# Substitutions in a minibinder for a bacterial ArsR-type domain

The starting design is a 90-residue minibinder that lays two helices against a bacterial HTH ArsR-type domain-containing protein.

Target: MQMGQQMAGAITESASMASFATPEVRGLFEEWSRTVEEEIVGLLKNKGTSDPSEIAAKLKISEESALFFIGKMAREKKVKITGIMLKG

Starting design: NDDDEEAEEEIKELEKELRKIIKEMPKVIKRIDKDAKKLRKIEKQGGKKDKDIQKAKRDLMREFIDDMVKLYLLAGEALEIYLLLMELRQ

Computed backbone of the complex, before any changes:
């Protein structure tokens, strides 16, 4: 009971901080996100296809970030995901 | 019985993971705040043609982007774990 309320409170506080981030922080993220997305598009125009690891290495961002933007861009129909493979 | 024991163990593992995430999120938020303040200061200084300033700005932007994405992913994982815990405790 006590732990559940503490966890719910922490989740709510963290989500509130992310969504309550100042307009400046949100604006910075949106601005630099556009830069990241433009670089991904440029890489894909040059190579045709790529993968999250190559995109992360080229842009010098984490693979988690590359996957985040690829997913976002796919949902927006800016890129197409053509394959997924089990890691082996 | 075996099913009850498995559920209790799963709950304990999920609670452990959730506590780890809750401890990490404030650290990430503080880094984001710090990076945003540094970016604001660099923008005020100018130096568009100064290669060292532009490199520092780009490096800081990359760190900020990675931290913001990390925060979103941590928040999503915490929410998923919380919802699973609510389901298992019914």
């Amino acid at each position: 009971m006590q732990m559940g309320q503490q966890m719910a409170g922490a989740i709510t506080e963290s989500a509130s901080m992310a969504s309550f981030a100042t307009p400046e922080v949100r604006g910075l993220f949106e601005e630099w996100s556009r830069t990241v997305e433009e670089e991904i598009v440029g890489l894909l125009k040059n190579k045709g296809t790529s993968d999250p690891s190559e995109i992360a290495a080229k842009l010098k961002i984490s693979e988690e970030s590359a996957l985040f933007f690829i997913g976002k861009m796919a949902r927006e129909k800016k890129v197409k995901i053509t394959g997924i493979m089990l890691k082996g | 019985n075996d099913d009850d024991e498995e559920a209790e163990e799963e709950i304990k593992e999920l609670e452990k993971e959730l506590r780890k995430i809750i401890k990490e999120m404030p650290k990430v938020i503080k880094r984001i705040d710090k990076d945003a303040k540094k970016l604001r200061k660099i923008e005020k200084q100018g130096g568009k043609k100064d290669k060292d300033i532009q490199k520092a700005k780009r490096d800081l932007m990359r760190e900020f982007i990675d931290d913001m994405v990390k925060l979103y992913l941590l928040a999503g994982e915490a929410l998923e774990i919380y919802l699973l815990l609510m389901e298992l405790r019914q």

Binder helix 1 runs along target M7, A10, S14 and M17. Helix 2 sets M61, F64, I65, M68 and V69 against a largely hydrophobic surface that includes target V25, L28, F29, W32, F68 and F69. Binder R40 and R58 form salt bridges with target E24 and E39. All structures and binding effects here are computed estimates, not measurements. Substitutions are always in the binder, and each candidate is built from and compared with the best design so far.

## M61->H and F64->Q

Binder M61 rests on target W32, and F64 on target V25, L28 and F29. When both substitutions are introduced, predicted binding is greatly weakened. No reliable pose emerges. Polar groups probably suit this greasy surface poorly, though the two effects cannot be separated.

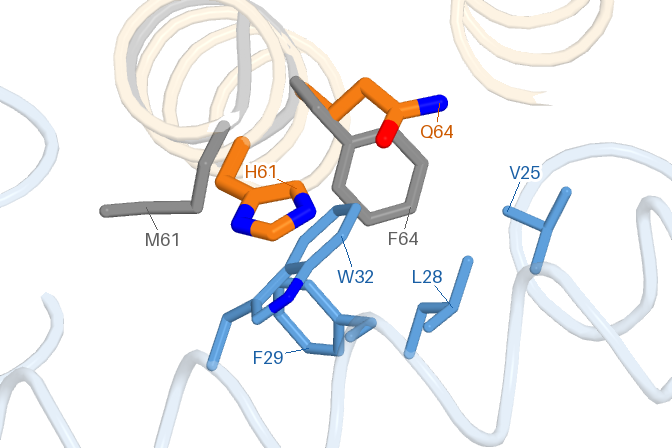
F64->Q and M61->H beside target V25, L28, F29 and W32, with old side chains gray, new ones orange and target residues blue. In every panel, a dashed line is a polar contact in that particular model; a bond that most other predictions lack is treated as absent in the text.

## L39->M and F64->I

Binder L39 grazes target L28 and W32, next to the patch under F64. What this pair produces is weaker predicted binding, with an uncertain pose. Both replacements are hydrophobic, so shape may matter: isoleucine lacks phenylalanine's broad, flat face.

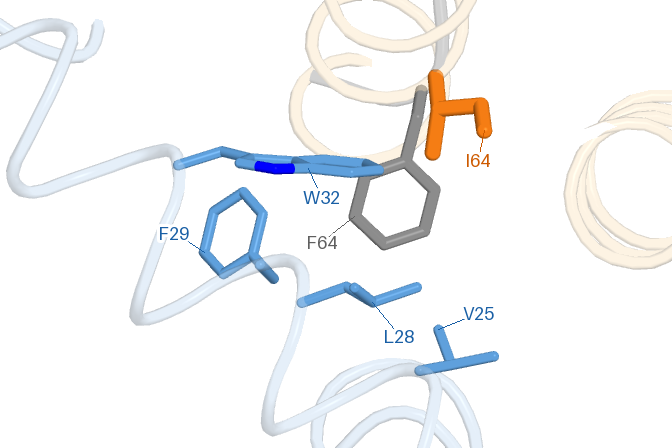
F64->I with target V25, L28, F29 and W32.

## I65->Y

Binder I65 nestles among target F29, W32, V36 and F69. The modelled outcome of I65->Y for target engagement is a large loss. The binder cannot be placed reliably, perhaps because a rigid ring crowds a space that fits isoleucine.

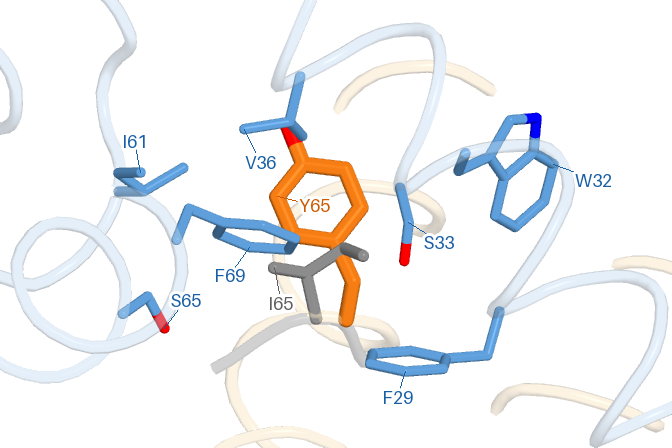
I65->Y among target F29, W32, S33, V36, I61, S65 and F69.

## I22->M and M68->L

Binder I22 touches target A10, while M68 lies against target V25 and F29. This candidate is predicted to be affinity-lowering, and its pose is unresolved. Exchanging branched and unbranched chains may disturb packing at either site.

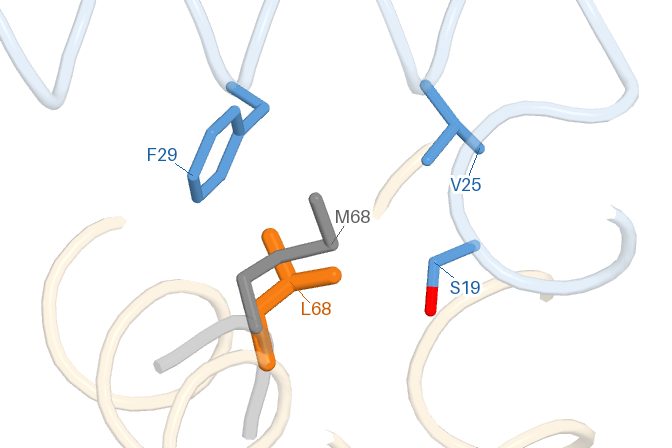
M68->L with target S19, V25 and F29.

## I65->W

This substitution returns to the isoleucine enclosed by target F29, W32, V36 and F69. With tryptophan there, computed binding is much weaker and no dependable pose appears. Together with the tyrosine result, this suggests too little room for a large aromatic.

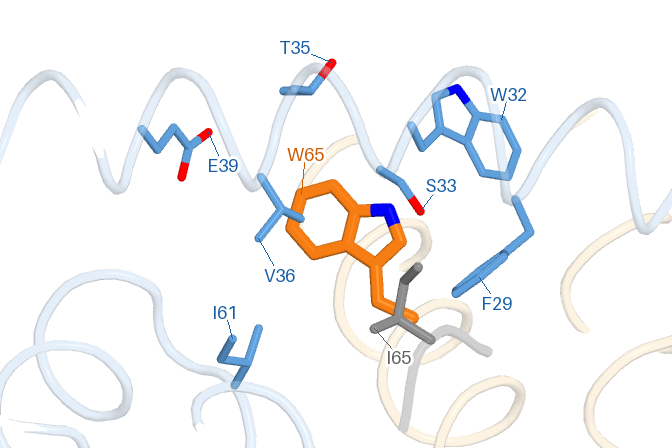
I65->W among target F29, W32, S33, T35, V36, E39 and I61.

## F64->L and V69->T

Binder F64 covers target V25, L28 and F29, and V69 meets target S65, F68 and F69. The pair yields far weaker predicted binding, without a trustworthy pose. Leucine gives up the ring and threonine brings a hydroxyl toward target aromatics; either could be costly.

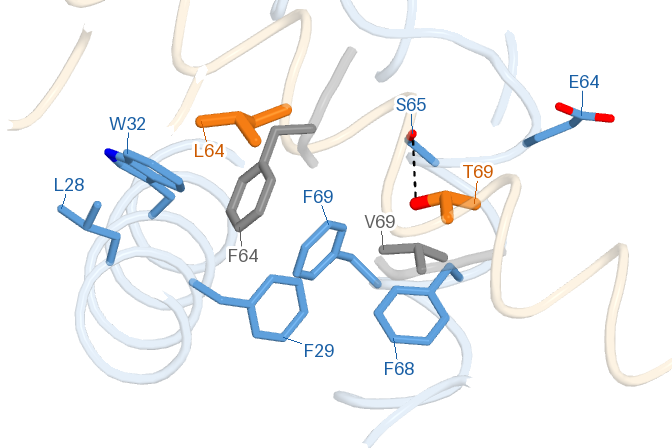
V69->T and F64->L with target L28, F29, W32, E64, S65, F68 and F69.

## M61->Y

Binder M61 leans on target W32. The predicted outcome of M61->Y is essentially no change. Tyrosine keeps that contact and also reaches target V36, so this position appears to have room for a ring. The substitution is not kept.

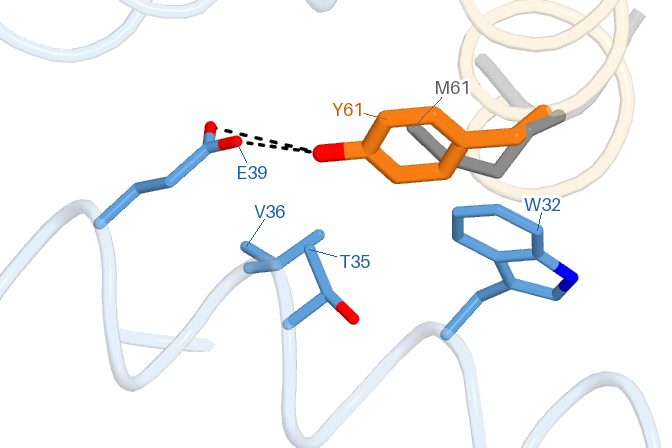
M61->Y with target W32, T35, V36 and E39.

## I29->Y and I65->M

Binder I29 contacts target M17, and I65 occupies the hollow by target F29 and W32. This variant is modelled as affinity-lowering, with no clear pose. Methionine may fill the hollow less snugly, or tyrosine may crowd the helix 1 contact.

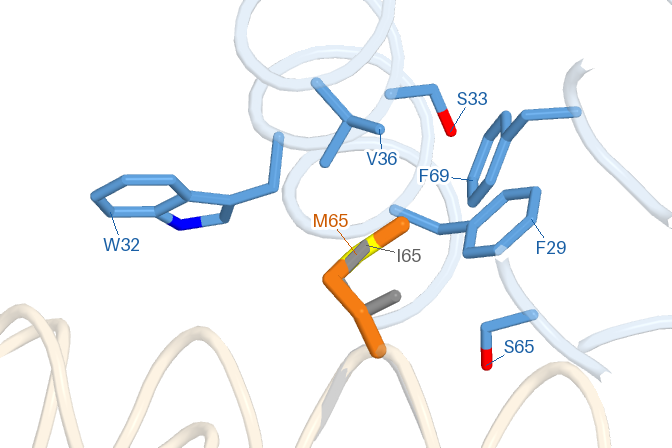
I65->M among target F29, W32, S33, V36, S65 and F69.

## L18->Y and M61->Y

Binder L18 touches target M7, and M61 touches target W32. When both become tyrosine, predicted binding is essentially unchanged. Y18 reaches target M7 and A10, Y61 packs against and hydrogen-bonds to target W32, and binder L85 meets target M7. Extra contacts need not bring a predicted gain, and neither substitution is kept.

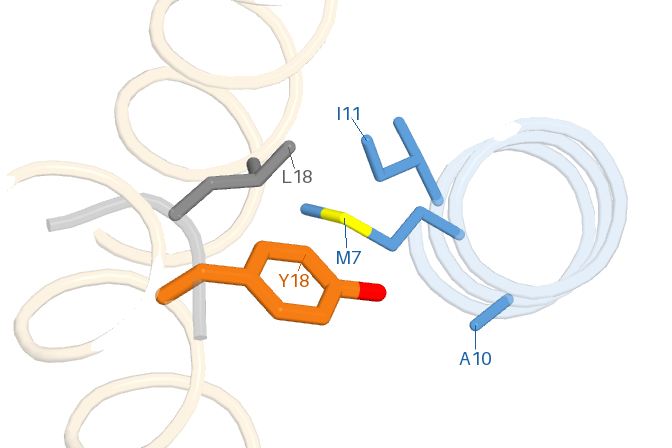
L18->Y with target M7, A10 and I11.

## M61->D and A78->V

Binder M61 sits on target W32, while A78 only brushes target I11. What these substitutions produce is weaker computed binding and an unsettled pose. A short, charged aspartate plausibly covers tryptophan poorly, although valine's added bulk could contribute.

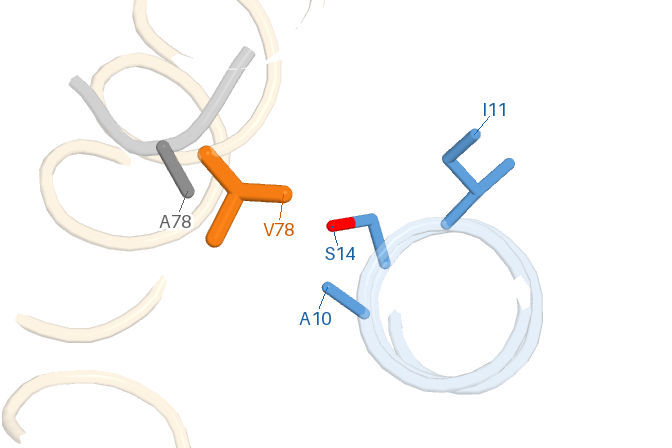
A78->V with target A10, I11 and S14.

## F64->D

Binder F64 spans target V25, L28 and F29. The expected outcome of F64->D for binding is a loss, and the pose is uncertain. Made alone, this substitution shows that position 64 matters, probably because a carboxylate cannot replace a ring on nonpolar surface.

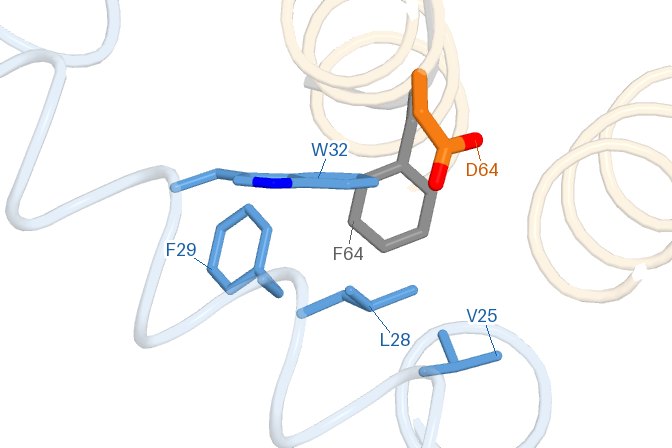
F64->D with target V25, L28, F29 and W32.

## D66->N and Y82->R

Binder D66 lies against target I61 and S62, hydrogen-bonding to the S62 backbone and to both target serines, S62 and S65. Binder Y82 rests on target A8 and I11. This candidate is predicted to be affinity-enhancing and becomes the best design so far.

N66 preserves the hydrogen bonds without the charge, while R82 contacts target A10 and forms a salt bridge with target E13. The pose shifts, bringing binder M25, I29 and L79 against target M17, F20 and S14, respectively. The salt bridge and repacking may both help, but neither substitution is tested alone.

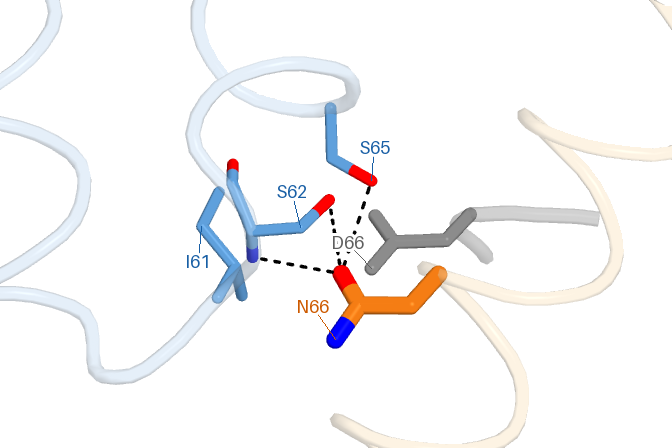
D66->N with target I61, S62 and S65.

## R58->H and K70->N

In the shifted pose, binder R58 has no stable target contact and K70 only skims target E64. When both are replaced, modelled binding is weakened. Neither new residue holds a contact, and binder R82 and L83 lose their packing on target A10 and M7. Removing positive charge near an acidic surface might matter, but local contacts do not explain the result.

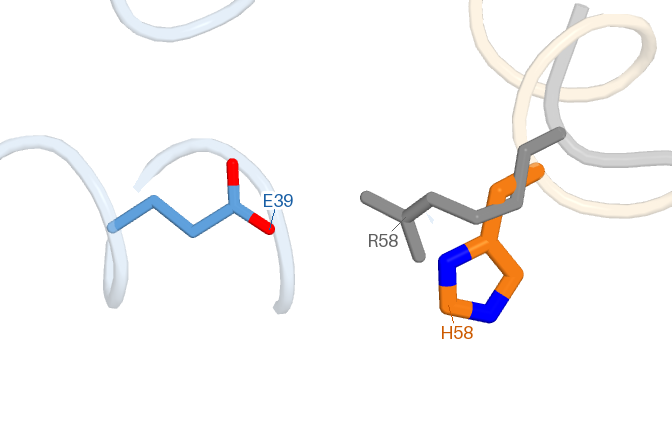
R58->H with target E39.

## M61->R

Binder M61 still lies on target W32. Arginine here produces weaker predicted binding. R61 keeps the contact and binder L39 joins it, but binder K57 leaves target W32 and L79 leaves target I11. Since tyrosine is tolerated, charge seems a likelier problem than size.

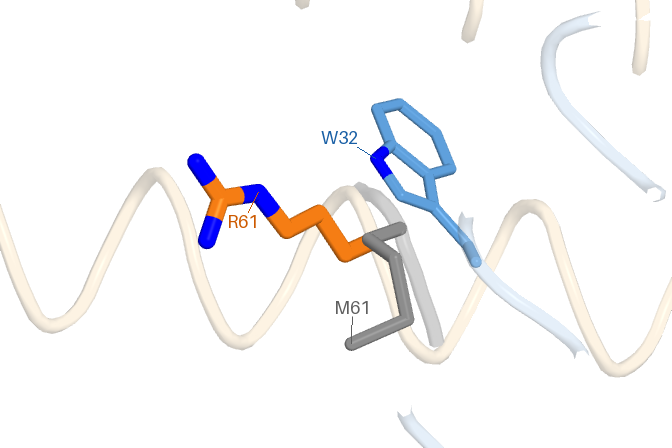
M61->R with target W32.

## A36->G and R82->H

Binder A36 lightly touches target V25 and L28, and R82 contacts target A10 and pairs with target E13. The computed outcome for target engagement is a loss. G36 grazes only target L28, and H82 rests on target I11 without the salt bridge. The pose moves, and binder M25, K57 and L79 lose packing contacts. The missing charge pair is a plausible cause, though glycine may also loosen helix 1.

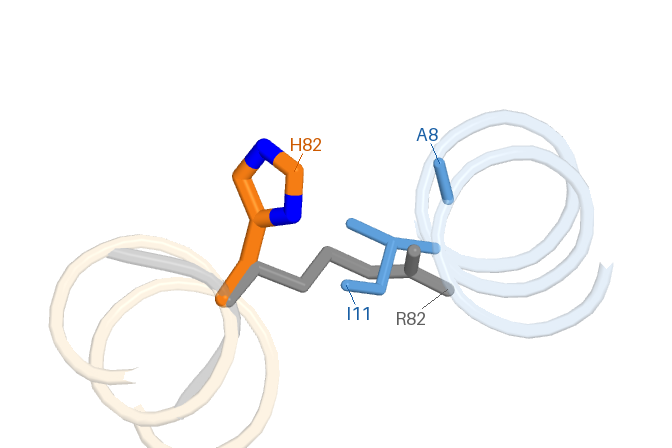
R82->H with target A8 and I11, the old binder laid onto the new pose.

## V69->L and Y72->M

Binder V69 fits against target F29, S65, F68 and F69, and Y72 against target F68. This variant is modelled as strongly affinity-lowering, with no reliable pose. Leucine may overfill valine's space, although methionine's share is unknown.

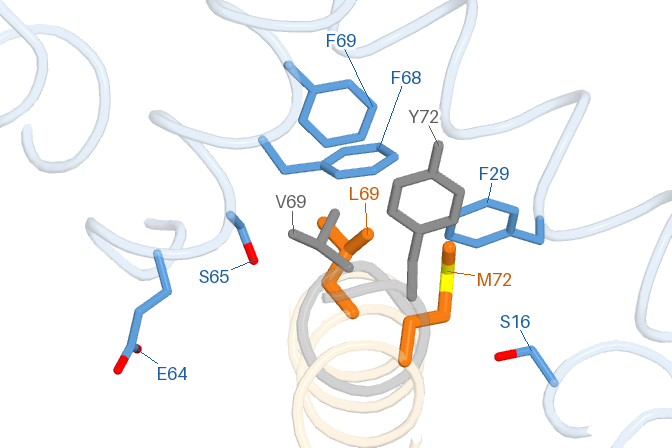
V69->L and Y72->M with target S16, F29, E64, S65, F68 and F69.

## Y72->I

Binder Y72 packs against target F68. When isoleucine alone is introduced, predicted binding is improved, and this becomes the best design so far. I72 touches target F29 as well as F68. A compact, branched side chain seems to fit better between these rings.

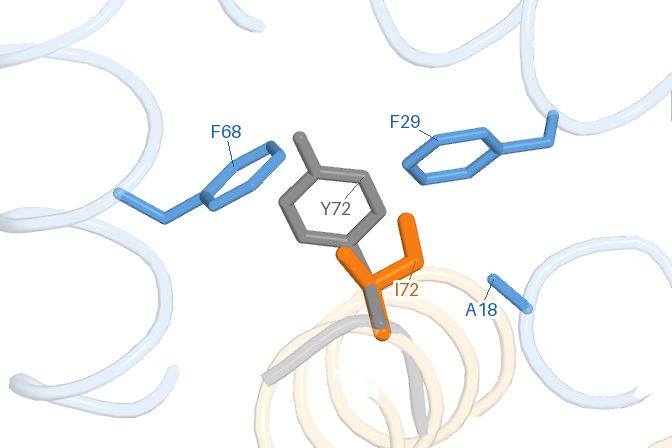
Y72->I with target A18, F29 and F68.

## R89->M

Binder R89, near the C-terminus, makes no lasting target contact. What R89->M produces is essentially unaltered predicted binding. Methionine reaches target M3, but this peripheral contact apparently adds little and is not carried forward.

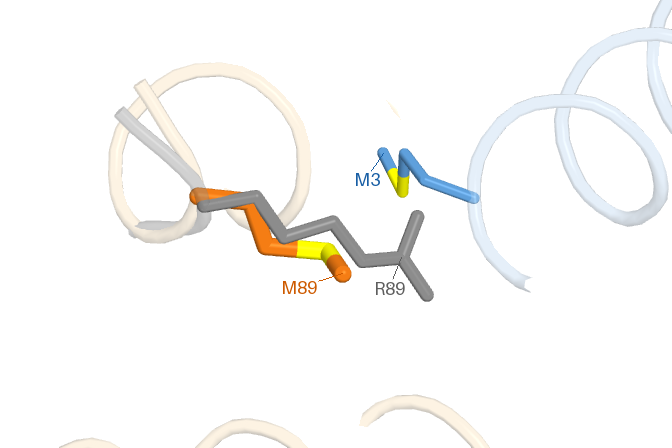
R89->M with target M3, the old binder laid onto the new pose.

## K70->R and L71->M

Binder K70 now forms a salt bridge with target E64, while L71 just brushes target M17. The predicted outcome for target engagement is an improvement, and both substitutions are kept. R70 retains the salt bridge, and M71 packs against target F20. Methionine's reach and arginine's broader charged group could each contribute.

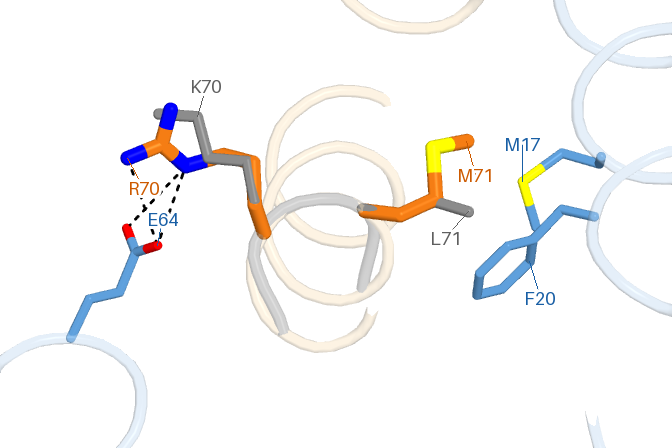
L71->M and K70->R with target M17, F20 and E64, the old binder laid onto the new pose.

## The final design

The best design overall carries D66->N, K70->R, L71->M, Y72->I and Y82->R. It is predicted to bind far better than the starting design, with a confidently modelled interface.

Final design: NDDDEEAEEEIKELEKELRKIIKEMPKVIKRIDKDAKKLRKIEKQGGKKDKDIQKAKRDLMREFINDMVRMILLAGEALEIRLLLMELRQ

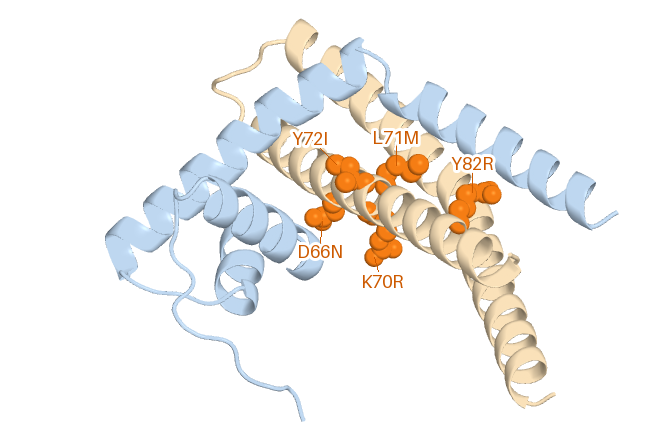
The final complex, with the target pale blue, the binder pale orange and side chains that differ from the start as orange spheres.

## What this target wants from a binder

The predictions favor a closely fitted hydrophobic face on helix 2, covering target F20, V25, L28, F29, W32, F68 and F69. Binder position 64 does best with phenylalanine, and positions 65 and 72 with isoleucine. Position 61 accepts methionine or tyrosine against target W32. The favored designs also have M68, V69 and M71, though these positions were only changed in pairs.

Around that core, the models favor N66 hydrogen-bonding to target S62 and S65, and binder arginines 40, 70 and 82 pairing with target E24, E64 and E13. Arginine 40 was never varied, and the evidence for the others comes from paired substitutions.

The predictions argue against large aromatics at binder position 65, charge at 61 or 64, and probably any loss of the ring at 64. Added peripheral contacts, such as those from Y18 or M89, bring no clear predicted benefit.